# Design review: a minibinder against a YokE-like PH domain

The YokE-like PH domain-containing protein from Bacillaceae presents a chemically mixed site. An exposed strand offers backbone hydrogen bonds, charged and polar side chains surround it, and aromatic rings lie close by. A binder has to pair with the strand and cover the rings while giving partners to the polar groups it takes out of water.

Target sequence: MKAIYSQPYLIVNREIINNEQIYLQSEKYIFLFVDQIITSKDKFNIEEVLDLSYKLLSTNYCLLYLHTNQGIFTYKVESPPDKFIEEFVKLKRTY

Starting minibinder, 82 residues: MSKIILEVEFEENGKTVRKTFEFDDLEELLEAIKEFYKRGALSVRVEHGDLDRLLRFEFDFPEENEDALEVFLEIVKRKIEN

Here is the predicted structure of the unmutated complex.
Amino acid sequence: MKAIYSQPYLIVNREIINNEQIYLQSEKYIFLFVDQIITSKDKFNIEEVLDLSYKLLSTNYCLLYLHTNQGIFTYKVESPPDKFIEEFVKLKRTY
Amino acid sequence: MSKIILEVEFEENGKTVRKTFEFDDLEELLEAIKEFYKRGALSVRVEHGDLDRLLRFEFDFPEENEDALEVFLEIVKRKIEN
Repeated sequence: MKAIYSQPYLIVNREIINNEQIYLQSEKYIFLFVDQIITSKDKFNIEEVLDLSYKLLSTNYCLLYLHTNQGIFTYKVESPPDKFIEEFVKLKRTY
Repeated sequence: MSKIILEVEFEENGKTVRKTFEFDDLEELLEAIKEFYKRGALSVRVEHGDLDRLLRFEFDFPEENEDALEVFLEIVKRKIEN
């Protein structure tokens, strides 16, 4: 099955190198499929995801919200996730 | 091509173990990730580049979803080749 879209999001890992703490940023992904949305360790049937929205926090990043029947899941993204939302809306209109 | 670092997380004897591997060939890296998935690894992290331009990609292996793994591998390949 091919993903319709892959939305990158950011996590911050705390690393201890040479007895010093540093913070490194990693990319993880939200995968949009026809029938489901899969994140790292979460997966949702597409019916369980009610809406996508975001809040611009700065010129550097946004918070993306997945509104689901299990609650709201929040992801830090580097820019407005307009394409991801567009593809999600198109998918919800089909059927 | 500069070195690619793969960190793999898995369970041994009820404890989480992390091992680090180095690759200088992208295809060998992608094959290794697939092999660790088959062996039941929990997650991988791929790092490439210097601290100033460090690419870091993480993937938690989903139970029974090889489609997500294949998309991750394509993303890693595209990002490192470009």

All structures and binding outcomes here are computed predictions, and none comes from an experiment.

In the starting model, the binder's fourth strand pairs with the backbone of target E27 through R56 and E58. Binder R45 and R56 form salt bridges with target E15, and binder D60 forms one with target K28. The binder's second helix lies over target Y29, F31 and F33. Each trial modifies the working design, meaning the best design so far, and is judged against it. Replacements always refer to binder residues.

## The helix over target F31

Trial 1 is V71A, which seems strongly favorable to predicted binding when placed in the starting design. The valine, on the second helix, rests against target A3 and F31, whereas alanine touches only F31. Contacts also shift around it: binder F57 gains target E27 and Y29, and binder I75 reaches target F31 as binder A68 leaves that ring.

A reasonable inference is that the branched valine props the surfaces apart, and a lone methyl group lets neighboring side chains settle onto the target. V71A enters the working design.

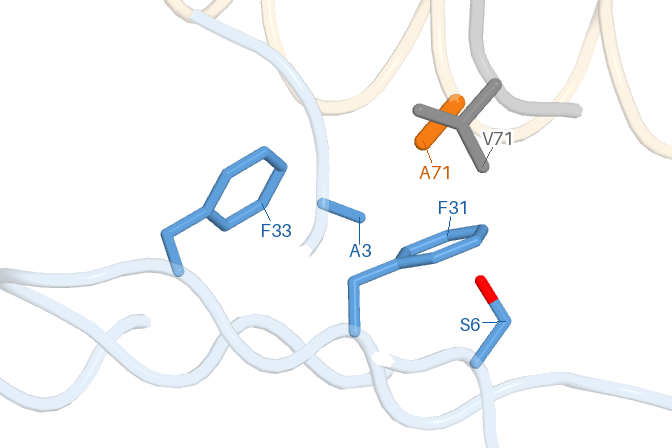
V71A beside target A3, S6, F31 and F33, with the old side chain in gray, the new one in orange and target residues in blue. Each close-up shows one of several predicted models, with close polar atoms joined by dashes; the text goes by what most predictions agree on, which may be fewer bonds.

## The fourth strand and its flanking loops

Trial 2 is D50S, which in silico should not appreciably alter affinity. Neither aspartate nor serine holds a lasting contact with the target from this loop, so removing the charge has no evident interaction to disturb. D50 stays.

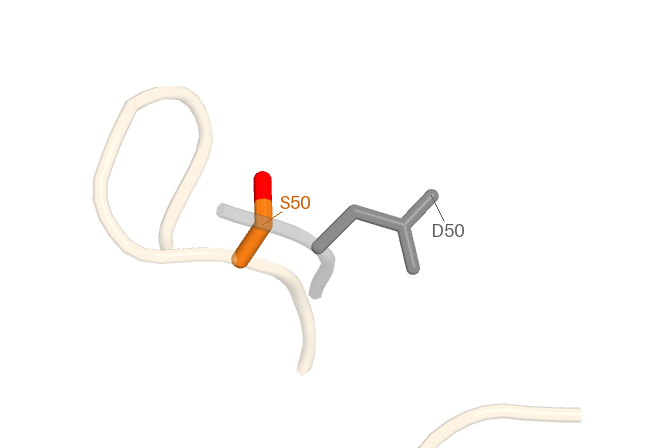
D50S, with no target residue near enough to be drawn.

Trial 3 is F61E, and against the working design it is predicted to lose on binding. The phenylalanine, in the loop after the fourth strand, only grazes target K41. Glutamate lies against target I38 and S40 and hydrogen bonds to the S40 backbone. Elsewhere, binder A68 regains target F31 and binder F57 loses target E27.

The new contacts may not repay the cost of partly stripping water from a carboxylate, or the ring may have helped shape the loop. F61 is retained.

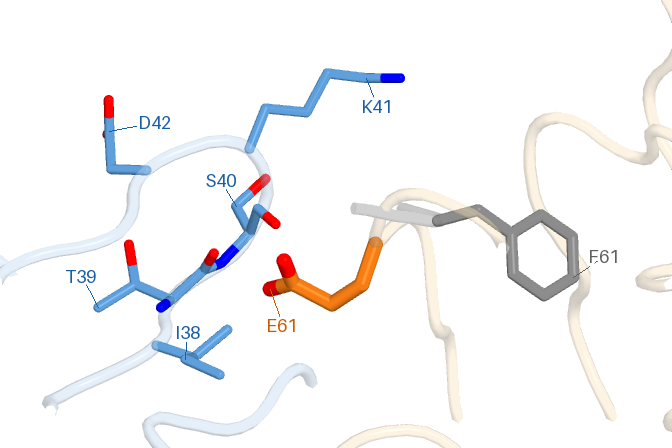
F61E with target I38, T39, S40, K41 and D42.

Trial 4 is D60H, which sharply lowers predicted affinity relative to the working design. Aspartate on the fourth strand forms a salt bridge with target K28, hydrogen bonds to S40 and sits against S40 and K41. Histidine keeps only S40, through packing and a backbone hydrogen bond. Binder R56 also loses its hydrogen bond to target S26, and binder F57 parts from target E27.

A mostly neutral ring cannot balance a lysine's charge, which probably accounts for much of the loss. D60 remains.

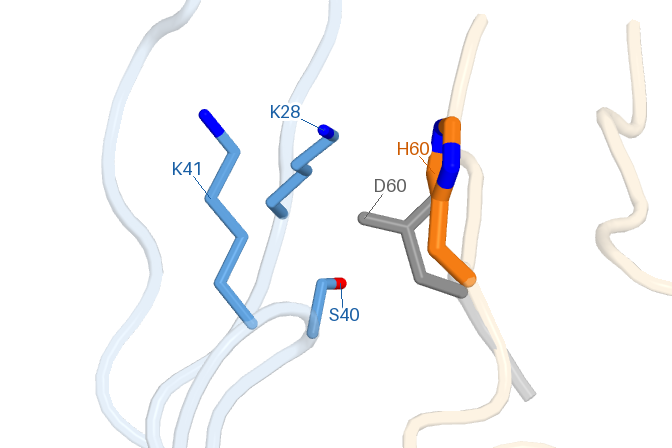
D60H with target K28, S40 and K41.

In trial 5 the replacement is F57R, and if it is made, the binder is expected to bind far worse. Phenylalanine lies against target E27 and Y29, both of which arginine hardly reaches. Next door, binder R56 loses its contact with target L24 and its hydrogen bonds to the Q25 backbone and S26.

This suggests that nonpolar packing at position 57 helps seat the adjoining stretch of strand, a job poorly suited to a flexible, charged side chain. The arginine is dropped.

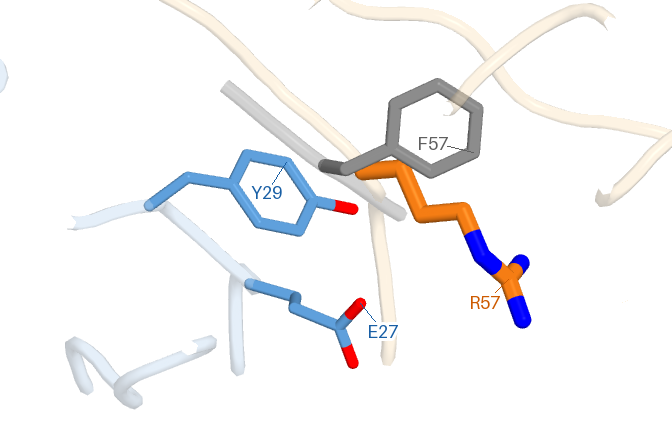
F57R with target E27 and Y29.

## Around target Y29

Trial 6 gives the F72Y variant, and the modelled verdict is that it binds about the same. Either ring rests on target Y29 from the second helix, and the added hydroxyl finds no partner on the target. Binder R56 loses its hydrogen bonds to target Q25 and S26, and binder F57 loses target E27. Because similar losses accompany the poor results of trials 4 and 5, they are unlikely to explain those results alone. F72 stays.

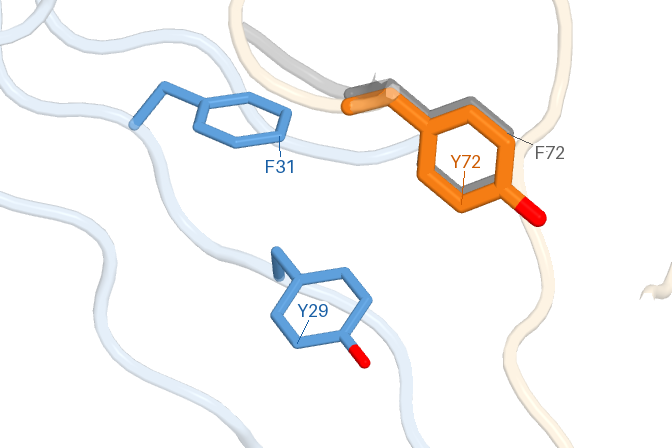
F72Y with target Y29 and F31.

Trial 7 is S2E/F57L, a pair that appears favorable to predicted binding. Position 2 lies in a loop and has no stable target contact as either serine or glutamate. At position 57, leucine meets target E27 and Y29 just as phenylalanine does, so that packing needs no aromatic ring.

The contacts do not explain the gain. Leucine may fit more comfortably, but neither replacement is tested alone and the credit belongs to the pair. Both join V71A in the working design.

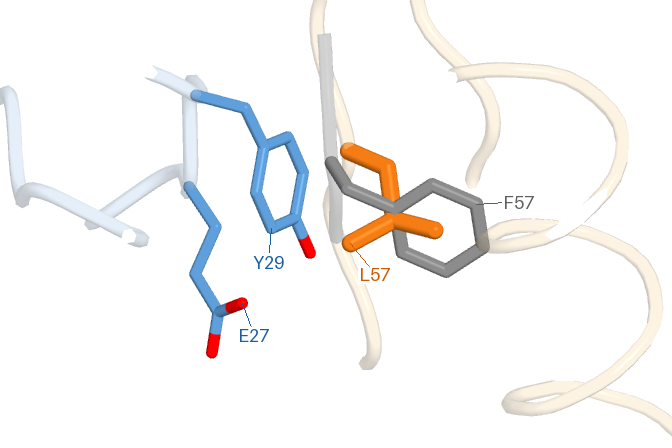
F57L with target E27 and Y29.

## Near target L24 and E15

Trial 8 is L51M, which by computation should leave affinity essentially unchanged. It exchanges one nonpolar loop residue for another, and neither engages the target consistently. L51 is kept.

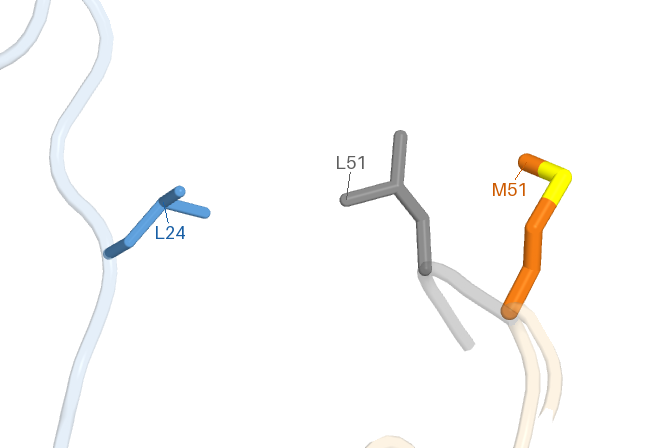
L51M with target L24.

Trial 9 is R56E, predicted to lose heavily to the working design. Arginine on the fourth strand forms a salt bridge with target E15, lies along L24 and S26, and hydrogen bonds to S26 and the Q25 backbone. Glutamate preserves only the S26 packing and the backbone pairing with target E27. The bridge from binder R45 to target E15 disappears too, and a new one from binder E58 to target K28 does not compensate.

The likely cause is that the charge reversal puts an acid near target E15, which ends up without either arginine partner. R56 stays.

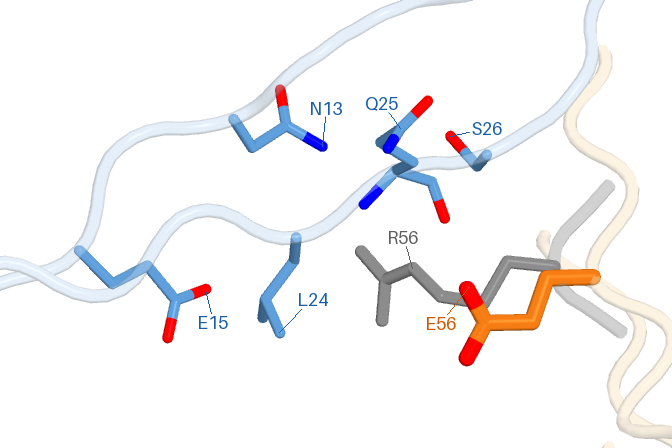
R56E with target N13, E15, L24, Q25 and S26.

## The aromatic patch and the paired strands

Trial 10 is F23I/I75V, which keeps predicted affinity near the working design's level. Position 23, on the second strand, makes no sustained target contact before or after. On the second helix, isoleucine 75 spans target Y29 and F31, while valine reaches only Y29. Binder F72 picks up target F31, perhaps making up for the shorter side chain. Neither replacement is carried forward.

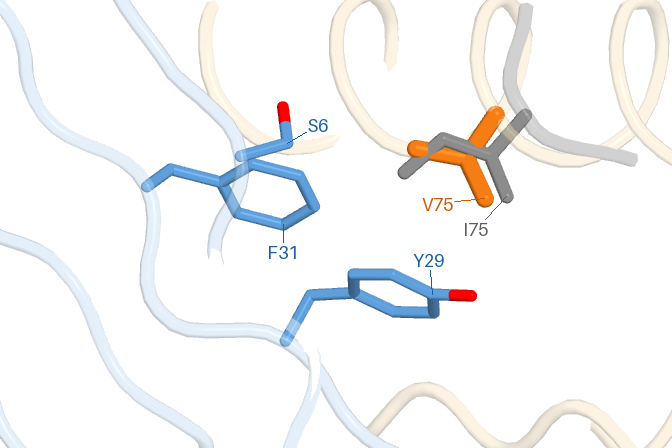
I75V with target S6, Y29 and F31.

Trial 11 is E58L/A68S, and with both made, the binder is expected to bind far worse. In the working design, E58 hydrogen bonds to target N13 and S26, lies against S26 and K28, and pairs with the E27 backbone. Binder A68, on the helix, touches target I38. The variant cannot be placed reliably on the target, so its contacts are unknown.

Leucine has no side-chain hydrogen bonds to offer, and serine brings a hydroxyl to a nonpolar contact. Either or both could be responsible, and both are discarded.

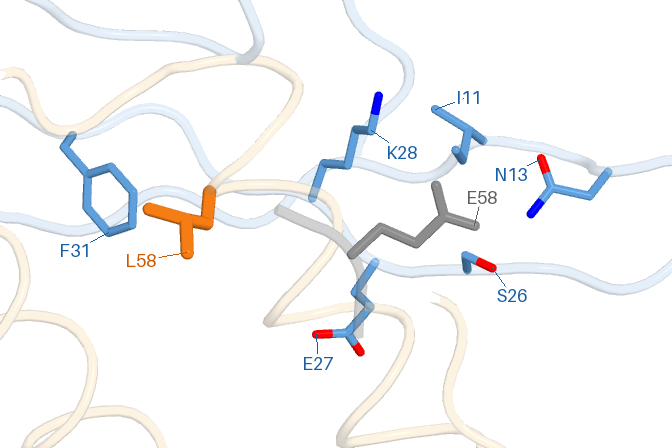
E58L, with the variant laid onto the earlier design's pose, beside target I11, N13, S26, E27, K28 and F31.

Trial 12 gives the E58D/K79H variant, and here the prediction is weaker binding. Aspartate retains the backbone pairing and the contacts with target S26 and K28, but loses the hydrogen bonds to N13 and S26, plausibly because it is one carbon shorter. On the second helix, lysine 79 forms a salt bridge with target E27, whereas histidine merely brushes E27 and Y29.

Each replacement removes a polar interaction, so their shares of the loss cannot be separated. E58 and K79 remain.

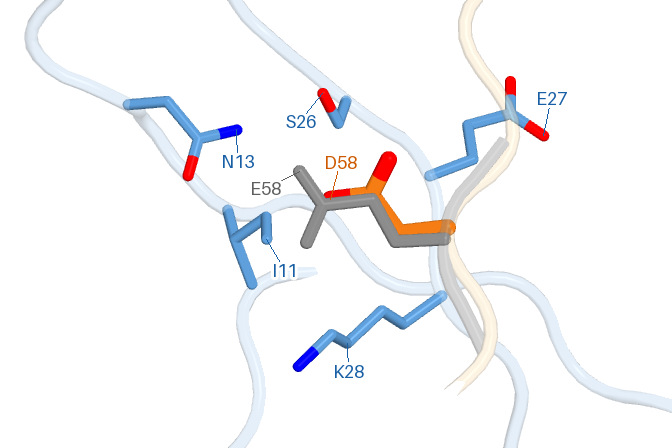
E58D with target I11, N13, S26, E27 and K28.

Trial 13 is F72V, which seems unfavorable to binding in the model. In the current working design, this helix phenylalanine only skims target Y29 and F31, while valine settles against F31. Binder F59 gains target Y29 and binder E63 forms a salt bridge with target K43, but binder L57 loses target Y29 and binder A68 loses target I38.

The bulk at position 72 may matter mainly for positioning its neighbors, since a firmer direct contact brings no net benefit. F72 is retained.

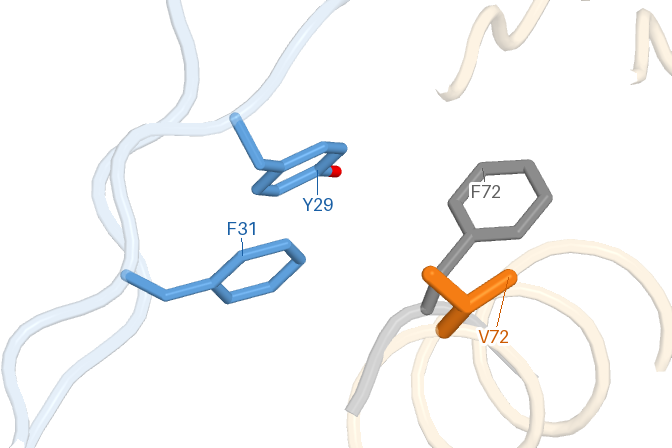
F72V with target Y29 and F31.

Trial 14 is E58H, which in silico should lower affinity. Histidine keeps the backbone pairing with target E27 and rests on I11 and K28, but gives up glutamate's hydrogen bonds to N13 and S26. Binder R56 also loses its salt bridge to target E15 and its hydrogen bond to S26.

This replacement isolates position 58. It suggests that glutamate's reach and hydrogen-bond acceptors suit this polar spot, consistent with the leucine and aspartate variants. E58 stays.

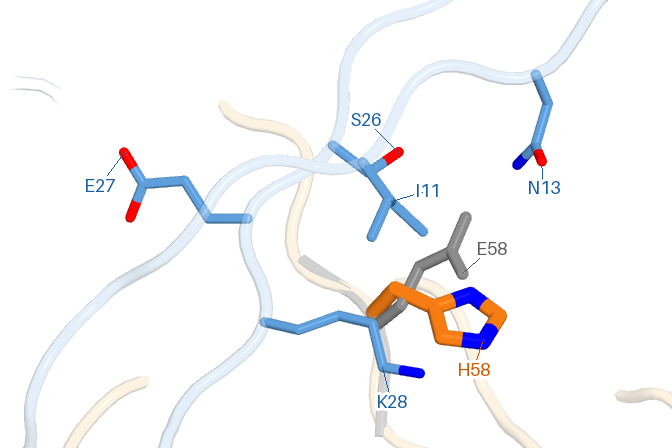
E58H with target I11, N13, S26, E27 and K28.

Trial 15 is F72I/I75V, a likely tie with the working design on predicted binding. Isoleucine 72 sits against target F31, which phenylalanine only skims, and valine 75 keeps both target Y29 and F31. Binder F59 moves from target F31 to Y29, while binder L57 loses Y29.

The aromatic patch appears to accept more than one nonpolar arrangement. Isoleucine may supply bulk that valine lacks at position 72, although the accompanying I75V clouds that comparison. The pair is not adopted.

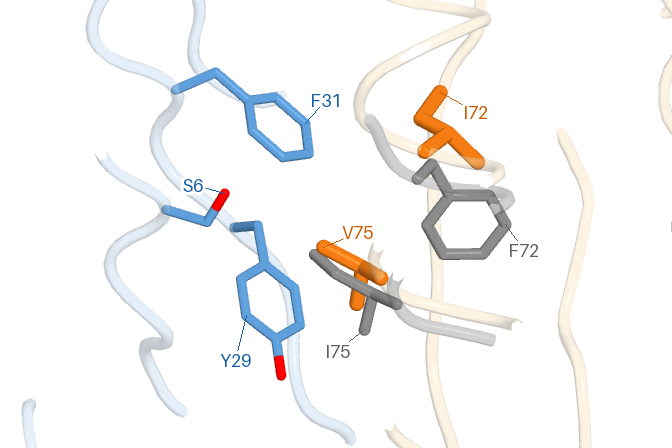
F72I/I75V with target S6, Y29 and F31.

## The loop before the fourth strand

Trial 16 is L54I, which holds computed affinity at about the baseline. Neither isomer has a persistent target contact. Binder R56 loses its salt bridge to target E15 and its hydrogen bond to S26 without evident cost, so the contacts do not explain the tie, and individual modelled bonds deserve cautious reading. L54 is kept.

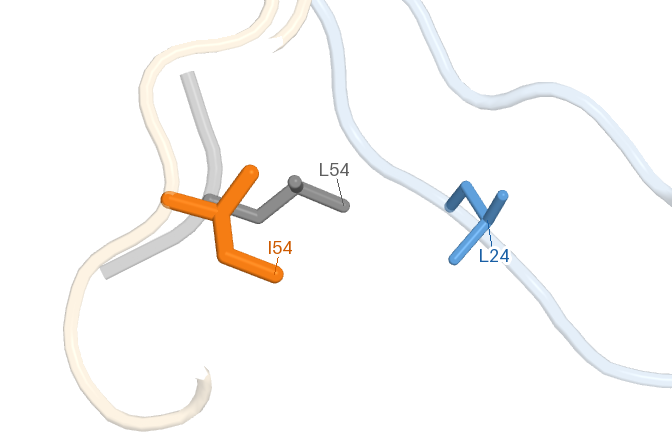
L54I with target L24.

## The whole interface

The best design overall is S2E/F57L/V71A. It is predicted to bind far better than the starting design, and its interface is modelled with confidence.

Final sequence: MEKIILEVEFEENGKTVRKTFEFDDLEELLEAIKEFYKRGALSVRVEHGDLDRLLRLEFDFPEENEDALEAFLEIVKRKIEN

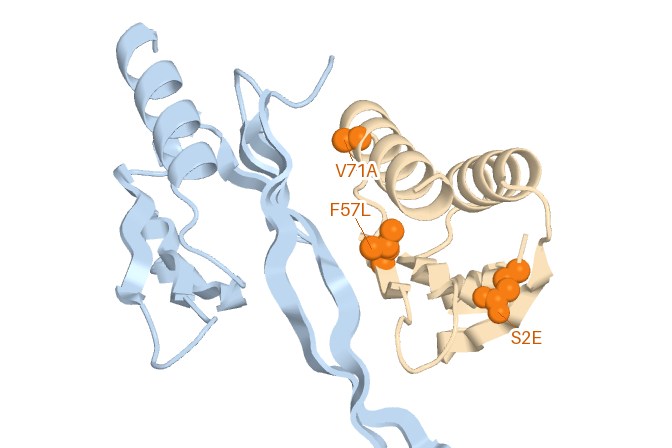
The final complex, with the target in pale blue, the binder in pale orange and the side chains that differ from the start as orange spheres.

The predictions favor a binder strand that pairs with the backbone of target E27 and matches the chemistry on either side. That means arginine at 56, alongside R45, facing target E15; glutamate at 58 reaching target N13 and S26; and aspartate at 60 facing target K28. Between them, nonpolar binder L57 and F59 cover target Y29 and F31.

On the second helix, the predictions favor a small alanine at 71 and larger hydrophobic side chains at 72 and 75, where there is some latitude. Binder D67 meets target M1 and F33, binder A68 meets target I38, and binder K79 meets target E27, though none of these is tested alone. The loop replacements at 50, 51 and 54 offer no predicted gain.

The models argue against reversing the charge at 56, placing arginine at 57, shortening or neutralizing the acid at 58, exchanging the acid at 60 for histidine, introducing glutamate at 61, and using valine at either 71 or 72.